# Mutating a minibinder against nuclear transport factor 2

The target was nuclear transport factor 2 from Blepharisma stoltei.

Target sequence: MADINTLGLQFAQFYYNGFQTNRESLRVLFNADSMLTFESDQFKGADAIIGKFHSLTAQSIVHHILTLDVQPSTTPGSMIILITGQLQMDQDAPLKFSQVFHLIPSGGSYICTNILFRLNLG

Starting binder: SSSNKKEFLNFVLEHLQMRIEEVAKHYPPEIKEILEELFEEAKKNKKARKILGDVIQELLEEAQ

Here is the predicted structure of the unmutated complex.
């Protein structure tokens, strides 16, 4: 049996593998009310969010997780996941990023209601 | 891909198992036994998985 931190890591690995290999596979995470903030741009609903993922033009994007923090949120089974890490687009120098997910149980599966992504430029 | 779908299913099943343990903290042991029997079917049947998830959610909300 896994604890909440292990589950958060499993989710993050699924998410980044999907993002790197088949972004359409991530559509199952989103419903009409899901919201993405991506570098100050905001997207609502599965079509808009997946559309944003497809708009990214790098031929390869690889994520490396450096830190992961997980907390249960107010609804049973829900969790907030904070990740910091590095991403590498093509052969460019790695960039630091932060990412937040909020997951809730839905229909024996999960929905990501809120997702935020920010490059840590400084 | 089918690999990514398997990873998501593994995440879902691991989380359901954790939530069964959480239910067990609030209910008699016979409830956990019933949920574990449903969990075995949920591993291979999407409808069973939805039923199990809904039951777990209701039980945990009642315990709040």
């Amino acid at each position: 049996m896994a604890d909440i931190n292990t589950l958060g890591l499993q989710f993050a690995q699924f998410y980044y593998n999907g993002f790197q290999t088949n972004r359409e596979s991530l559509r199952v995470l989103f419903n009409a009310d899901s919201m993405l903030t991506f570098e100050s741009d905001q997207f609502k609903g599965a079509d808009a969010i997946i559309g944003k993922f497809h708009s990214l033009t790098a031929q390869s994007i690889v994520h490396h997780i450096l830190t992961l923090d997980v907390q249960p949120s107010t609804t049973p089974g829900s969790m907030i996941i904070l990740i910091t890490g590095q991403l590498q687009m093509d052969q460019d120098a790695p960039l630091k990023f932060s990412q937040v997910f909020h997951l809730i149980p839905s229909g024996g599966s999960y929905i990501c209601t809120n997702i935020l992504f920010r490059l840590n430029l400084g | 891909s089918s690999s990514n779908k398997k990873e998501f299913l593994n995440f879902v099943l691991e989380h359901l198992q954790m939530r069964i343990e959480e239910v067990a903290k609030h209910y008699p042991p016979e409830i956990k036994e019933i949920l574990e029997e449903l969990f075995e079917e949920a591993k291979k049947n999407k409808k069973a998985r939805k039923i199990l998830g809904d039951v777990i959610q209701e039980l945990l909300e009642e315990a709040q």

All structures and binding effects described here were computed, not measured.

## Round 1

F11->Y altered a residue in the binder's first helix that rested against target L7, Q10, F11, L103 and Y110. The binder bearing it was predicted to underperform the starting design, which remained the reference. No reliable pose emerged. Tyrosine adds only a hydroxyl, but burying that polar group among mostly hydrophobic neighbors may be costly.

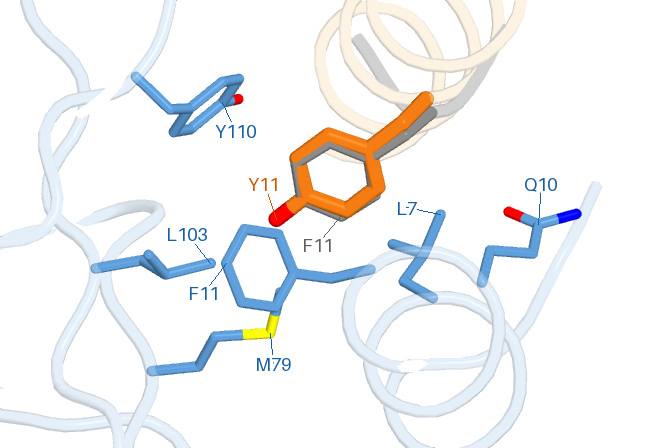
Binder F11->Y beside target L7, Q10, F11, L103 and Y110, with the old side chain gray, the new one orange and target residues blue. These views use one predicted model apiece and draw its polar contacts as dashes; some don't hold up in repeat predictions, and the text doesn't count them.

## Round 2

E21->P replaced a first-helix glutamate that touched target M1. Predicted binding diminished, and the mutation was dropped. The mutant could not be placed with confidence. Proline lacks the backbone NH that helical hydrogen bonding needs, so it probably disturbed the helix.

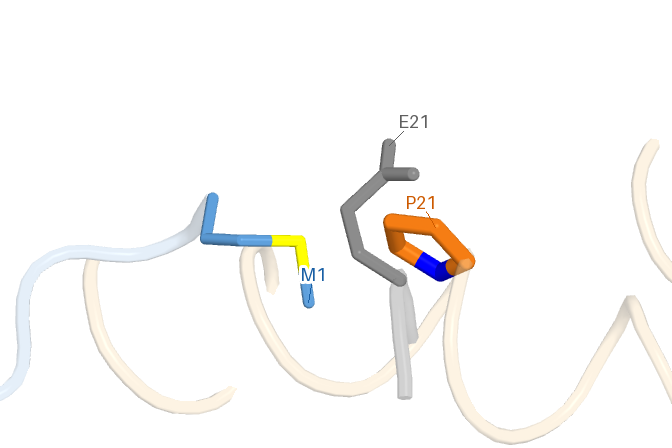
Binder E21->P beside target M1.

## Round 3

F8->M + R19->K changed two first-helix residues: F8 lay against target F14, V28 and L29, and R19 against target G77 and P105. The computed binding outlook was strongly negative, and the reference stood. The pose was uncertain. Methionine lacks a broad aromatic face and lysine lacks arginine's flat guanidinium group, so either could have been responsible.

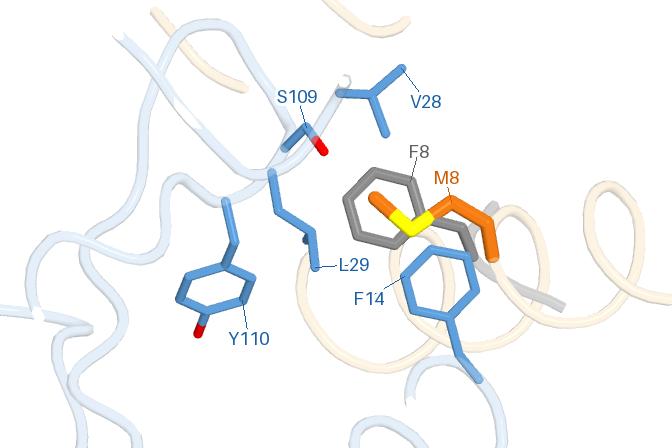
Binder F8->M with target F14, V28, L29, S109 and Y110.

## Round 4

F11->L + L60->I changed the ring seated among target L7, Q10, F11, L103 and Y110, along with a third-helix leucine touching target P76. Predicted binding moved sharply downward, and neither mutation was kept. There was no dependable pose. Leucine may have underfilled the ring's pocket, although the branched isoleucine could also have contributed.

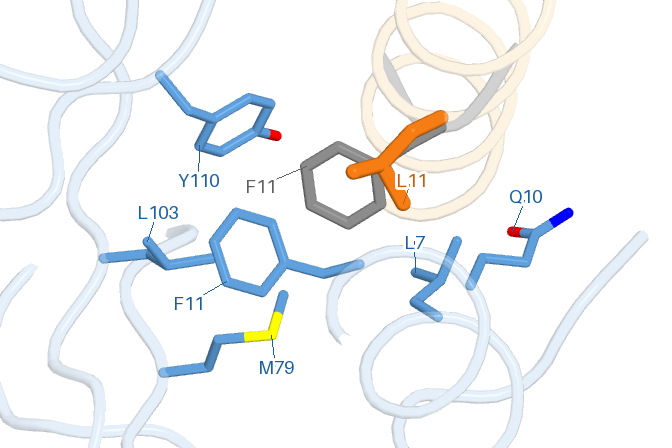
Binder F11->L, laid onto the reference pose, with target L7, Q10, F11, L103 and Y110.

## Round 5

N4->T + H15->I + D54->S altered three polar residues. Binder N4 touched target F14 and hydrogen-bonded to S25. Binder H15 contacted target L7, G77, M79 and Y110, with hydrogen bonds to Y110 and the G77 backbone. Binder D54 only grazed target G107.

This binder was predicted to fall far short of the reference and was discarded. Its placement was unresolved. Isoleucine cannot make histidine's side-chain hydrogen bonds, and threonine has less reach than asparagine, but the mutations' effects could not be separated.

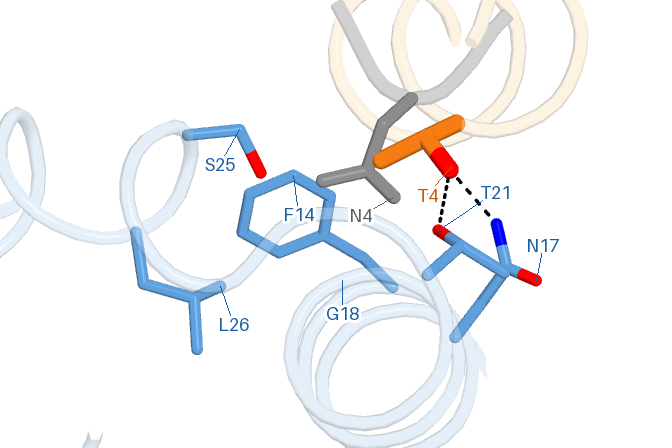
Binder N4->T with target F14, N17, G18 and S25.

## Round 6

V12->I + E14->H involved a first-helix valine against target S109 and Y110, and a glutamate that brushed target A2, L7 and Q10. Predicted binding was greatly enhanced, and the double mutant became the reference.

Binder I12 kept the valine's partners, while H14 settled against target L7 and hydrogen-bonded to Q10. Binder E21 lost its contact with target M1. An extra carbon at position 12 may have tightened the fit, and removing a charge beside target L7 may have helped. Neither mutation was tested alone.

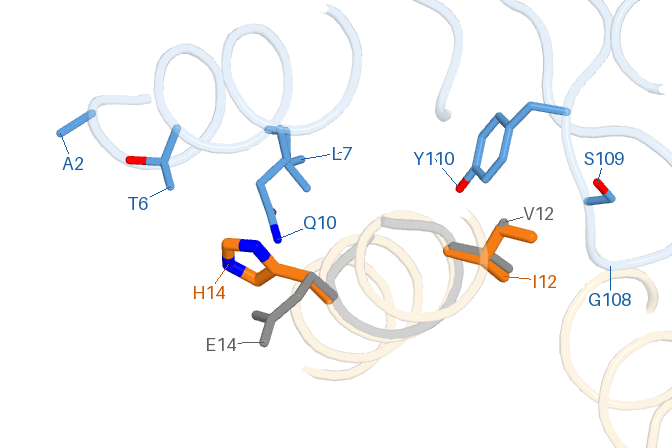
Binder V12->I + E14->H with target L7, Q10, S109 and Y110.

## Round 7

E7->D + M18->L + R49->I changed three more binder residues. E7 touched target F14 and hydrogen-bonded to N17, M18 lay on target D3 and L7, and R49, in the third helix, skimmed target G108. The modelled outlook was markedly unfavorable, so the reference stayed. No trustworthy pose was found. All three replacements had less reach, which might have mattered, but none could be singled out.

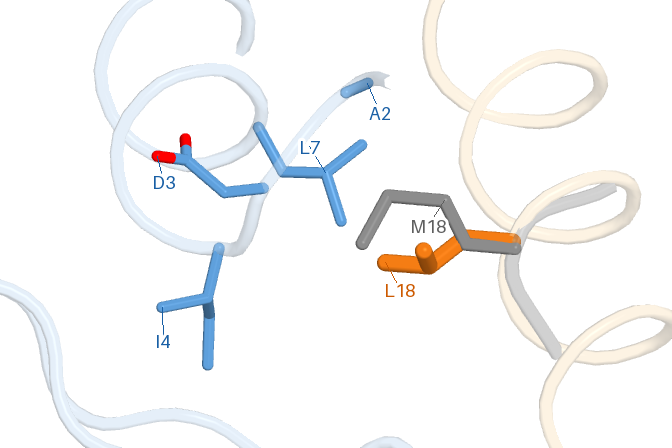
Binder M18->L with target A2, D3, I4 and L7.

## Round 8

H15->F replaced the histidine that contacted target L7, G77 and Y110 and hydrogen-bonded to Y110. The predicted direction for binding was steeply downward, and histidine was retained.

Binder F15 kept those neighbors and reached target P105, but could not make the hydrogen bond. Binder F11, R19 and L60 also lost contact with target L103, G77 and P76, respectively. The site seemed to need a polar partner for target Y110, and the larger ring may have shifted the surrounding interface.

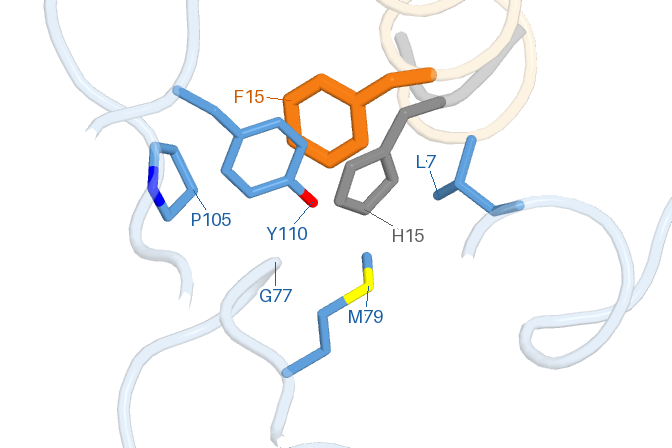
Binder H15->F with target L7, G77, P105 and Y110.

## Round 9

E61->L changed a third-helix glutamate resting on target P76. The binder bearing it was predicted to perform like the reference, and it was not adopted. Leucine touched the same proline. This loop contact apparently accepted either a charged or a hydrophobic side chain.

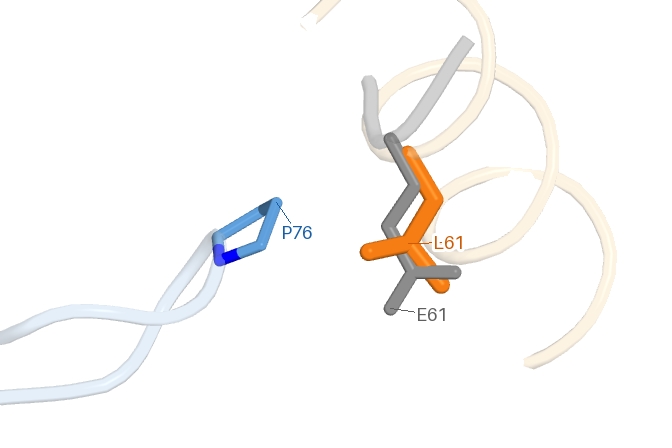
Binder E61->L beside target P76.

## Round 10

E7->M replaced the first-helix glutamate that touched target F14 and hydrogen-bonded to N17. Computed binding was enhanced, making this mutant the new reference.

Binder M7 lay across target Q13, F14 and N17, and binder N4 gained a hydrogen bond to target N17. A flexible, nonpolar side chain probably suited the aromatic surface better than a charged one, while N17 still had a polar partner.

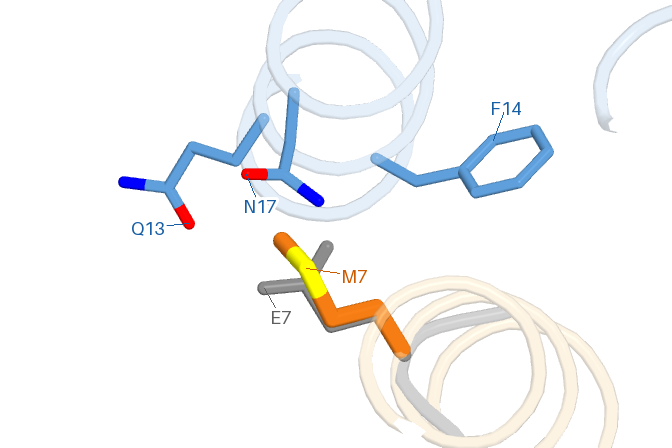
Binder E7->M with target Q13, F14 and N17.

## Round 11

F11->Y + R19->L + Q64->N revisited the ring among target L7, Q10, F11, L103 and Y110. Binder R19 at this stage touched target P105 and hydrogen-bonded to the P76 backbone, while the terminal Q64 rested on P76. The predicted binding outlook was negative, and the set was dropped.

Binder Y11 traded target L103 for M79, L19 touched target G77 without the hydrogen bond, and N64 scarcely reached target P76. Binder H15 gained target M79 and a hydrogen bond to the G77 backbone, while E61 left target P76. The result agreed with round 1, though weaker contact with the P76 loop may also have counted.

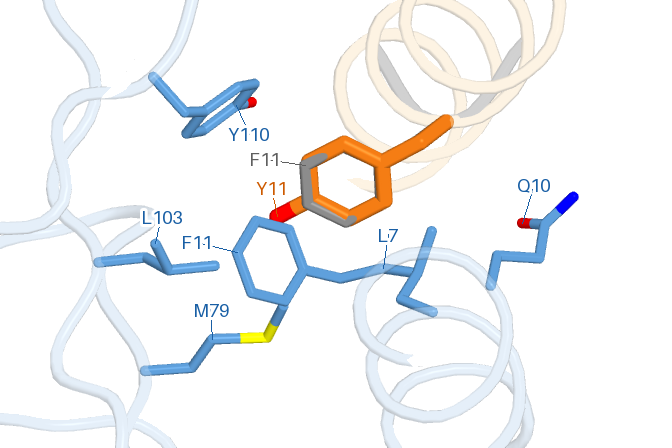
Binder F11->Y with target L7, Q10, F11, M79, L103 and Y110.

## Round 12

M7->F + F11->V + R49->F changed the methionine on target Q13, F14 and N17, the ring in the pocket by target L7 and Y110, and the arginine grazing target G108. Modelled binding went far downward, leaving the reference in place. The pose was unreliable. Valine would probably leave much of the pocket empty, but the two new rings could also have interfered.

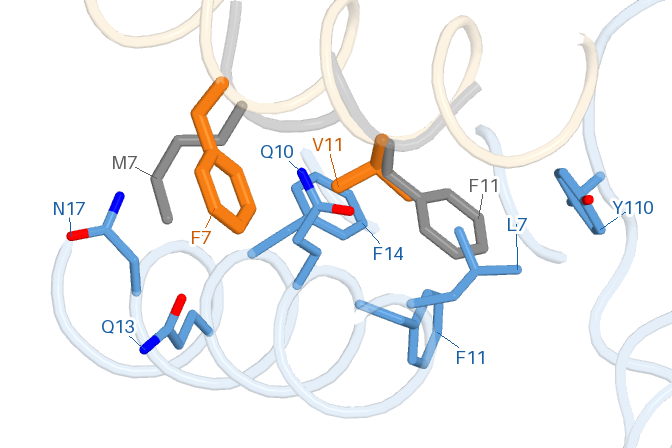
Binder M7->F + F11->V, laid onto the reference pose, with target L7, F11, Q13, F14, N17 and Y110.

## Round 13

H14->L replaced a histidine that contacted target T6, L7 and Q10 and hydrogen-bonded to Q10. This binder was predicted to match the reference, which was retained.

Binder L14 touched target A2 and L7, while binder M18 gained target A2 and E21 regained target M1. Added nonpolar contact may have offset the missing hydrogen bond, which appeared dispensable.

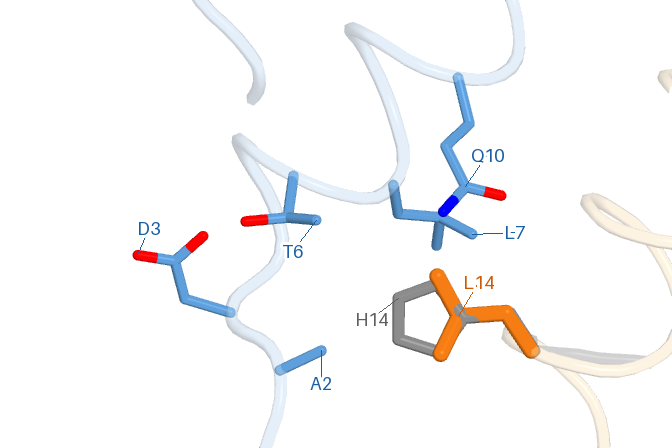
Binder H14->L with target A2, T6, L7 and Q10.

## Round 14

R49->H changed the third-helix arginine that only just reached target G108. Predicted binding was greatly diminished, and arginine stayed.

Histidine made the same marginal contact. Elsewhere, binder R19 lost its hydrogen bond to the target P76 backbone, and binder E61 lost contact with P76. The contacts at position 49 did not explain so large an effect.

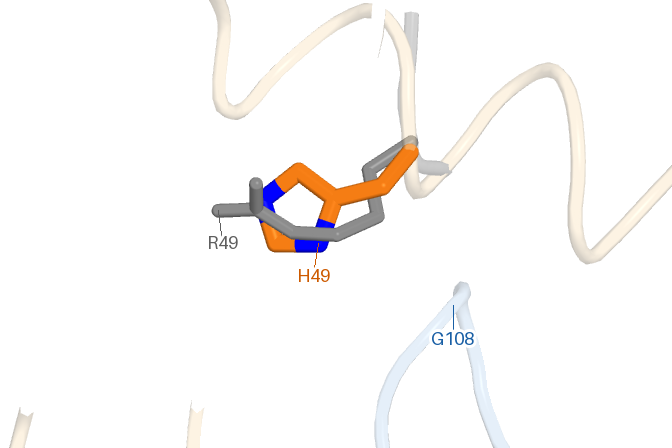
Binder R49->H beside target G108.

## Round 15

K5->E + H14->L + E61->L combined a charge reversal at a first-helix position lacking steady target contact with replacements of the histidine on target T6, L7 and Q10 and the glutamate on target P76. The computed outlook was positive, and all three mutations entered the reference.

Binder E5 still made no steady contact. L14 touched target A2 and L7, L61 touched target P76, and M18 gained target A2. Each leucine had seemed neutral alone, L61 on an earlier reference. The gain could have come from their combination or from the charge reversal, which was never isolated.

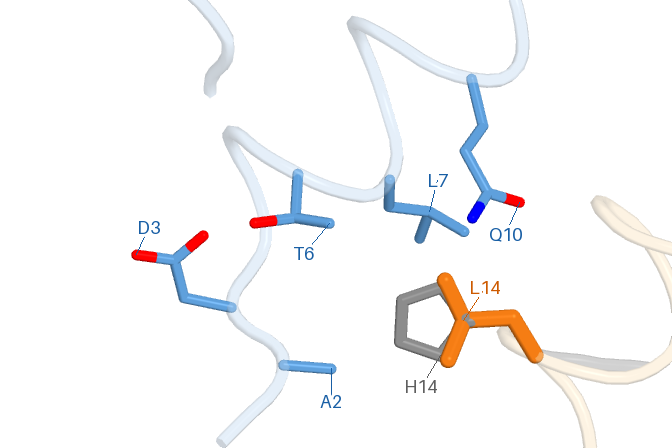
Binder H14->L with target A2, T6, L7 and Q10.

## Round 16

F8->L + M18->F + L60->V altered three hydrophobic contacts: binder F8 with target F14, V28 and L29, binder M18 with target A2, D3 and L7, and binder L60 with target P76. Expected binding fell steeply, and none was carried forward.

Binder L8 reached only target F14, F18 only target L7, and V60 stayed on target P76. Among other shifts, binder R19 lost its hydrogen bond to the target P76 backbone. Reduced coverage at positions 8 and 18 was a plausible cause, with the shares unknown.

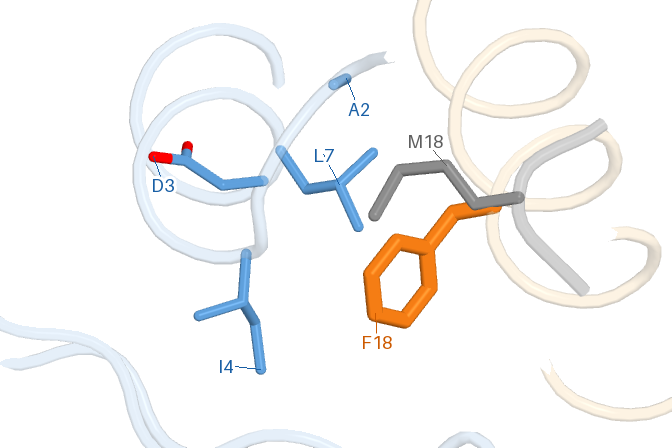
Binder M18->F with target A2, D3, I4 and L7.

## Round 17

H15->N replaced the histidine touching target L7, G77 and Y110 and hydrogen-bonded to Y110. The binder bearing it was predicted to perform about as well as the reference, which stayed unchanged.

Asparagine lost target G77 but kept L7, Y110 and the hydrogen bond. Binder I12 lost contact with target Y110, and R19 lost its bond to the target P76 backbone, apparently at little net cost. Alongside round 8, this suggested that hydrogen bonding at position 15 mattered more than a ring.

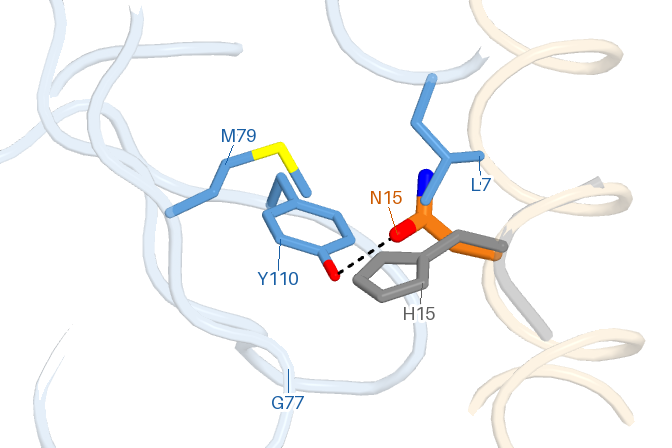
Binder H15->N with target L7, G77, M79 and Y110.

## What the predictions favor

The best design came from round 15 and differed from the start by K5->E + E7->M + V12->I + E14->L + E61->L. It had a confidently modelled interface and far better predicted binding.

Final binder: SSSNEKMFLNFILLHLQMRIEEVAKHYPPEIKEILEELFEEAKKNKKARKILGDVIQELLLEAQ

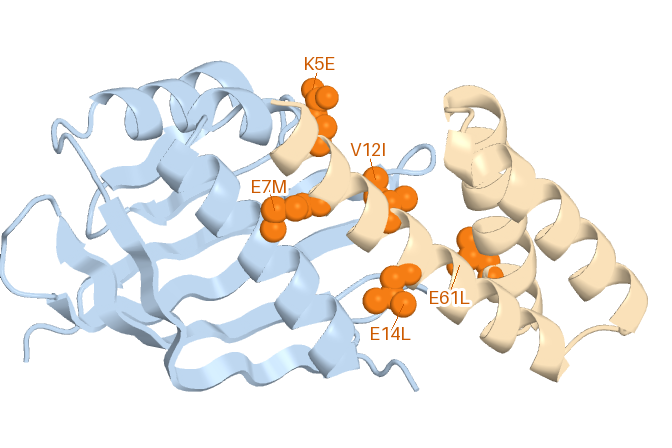
The whole final complex, with the target pale blue, the binder pale orange and side chains that differ from the start as orange spheres.

The binder's first helix carried most of the interface. The predictions favored phenylalanine at binder position 11, among target L7, F11, L103 and Y110, and at position 8, against target F14, V28 and L29, although F8 was only replaced alongside other mutations. They favored methionine over glutamate at position 7, and a hydrogen-bonding histidine or asparagine at position 15, facing target Y110. Isoleucine at 12 and an uncharged histidine or leucine at 14 belonged to the strongest predicted binders, without separate proof of their contributions.

Binder N4, M18 and R19 completed this face, while Q57, L60, L61 and Q64 met the target's P76 loop, where position 61 accepted glutamate or leucine. The predictions argued against tyrosine at 11, phenylalanine at 15 and proline at 21, and less directly against smaller side chains at 8 and 11. They also favored keeping R49: despite its modest contact, every variant that replaced it had far worse predicted binding.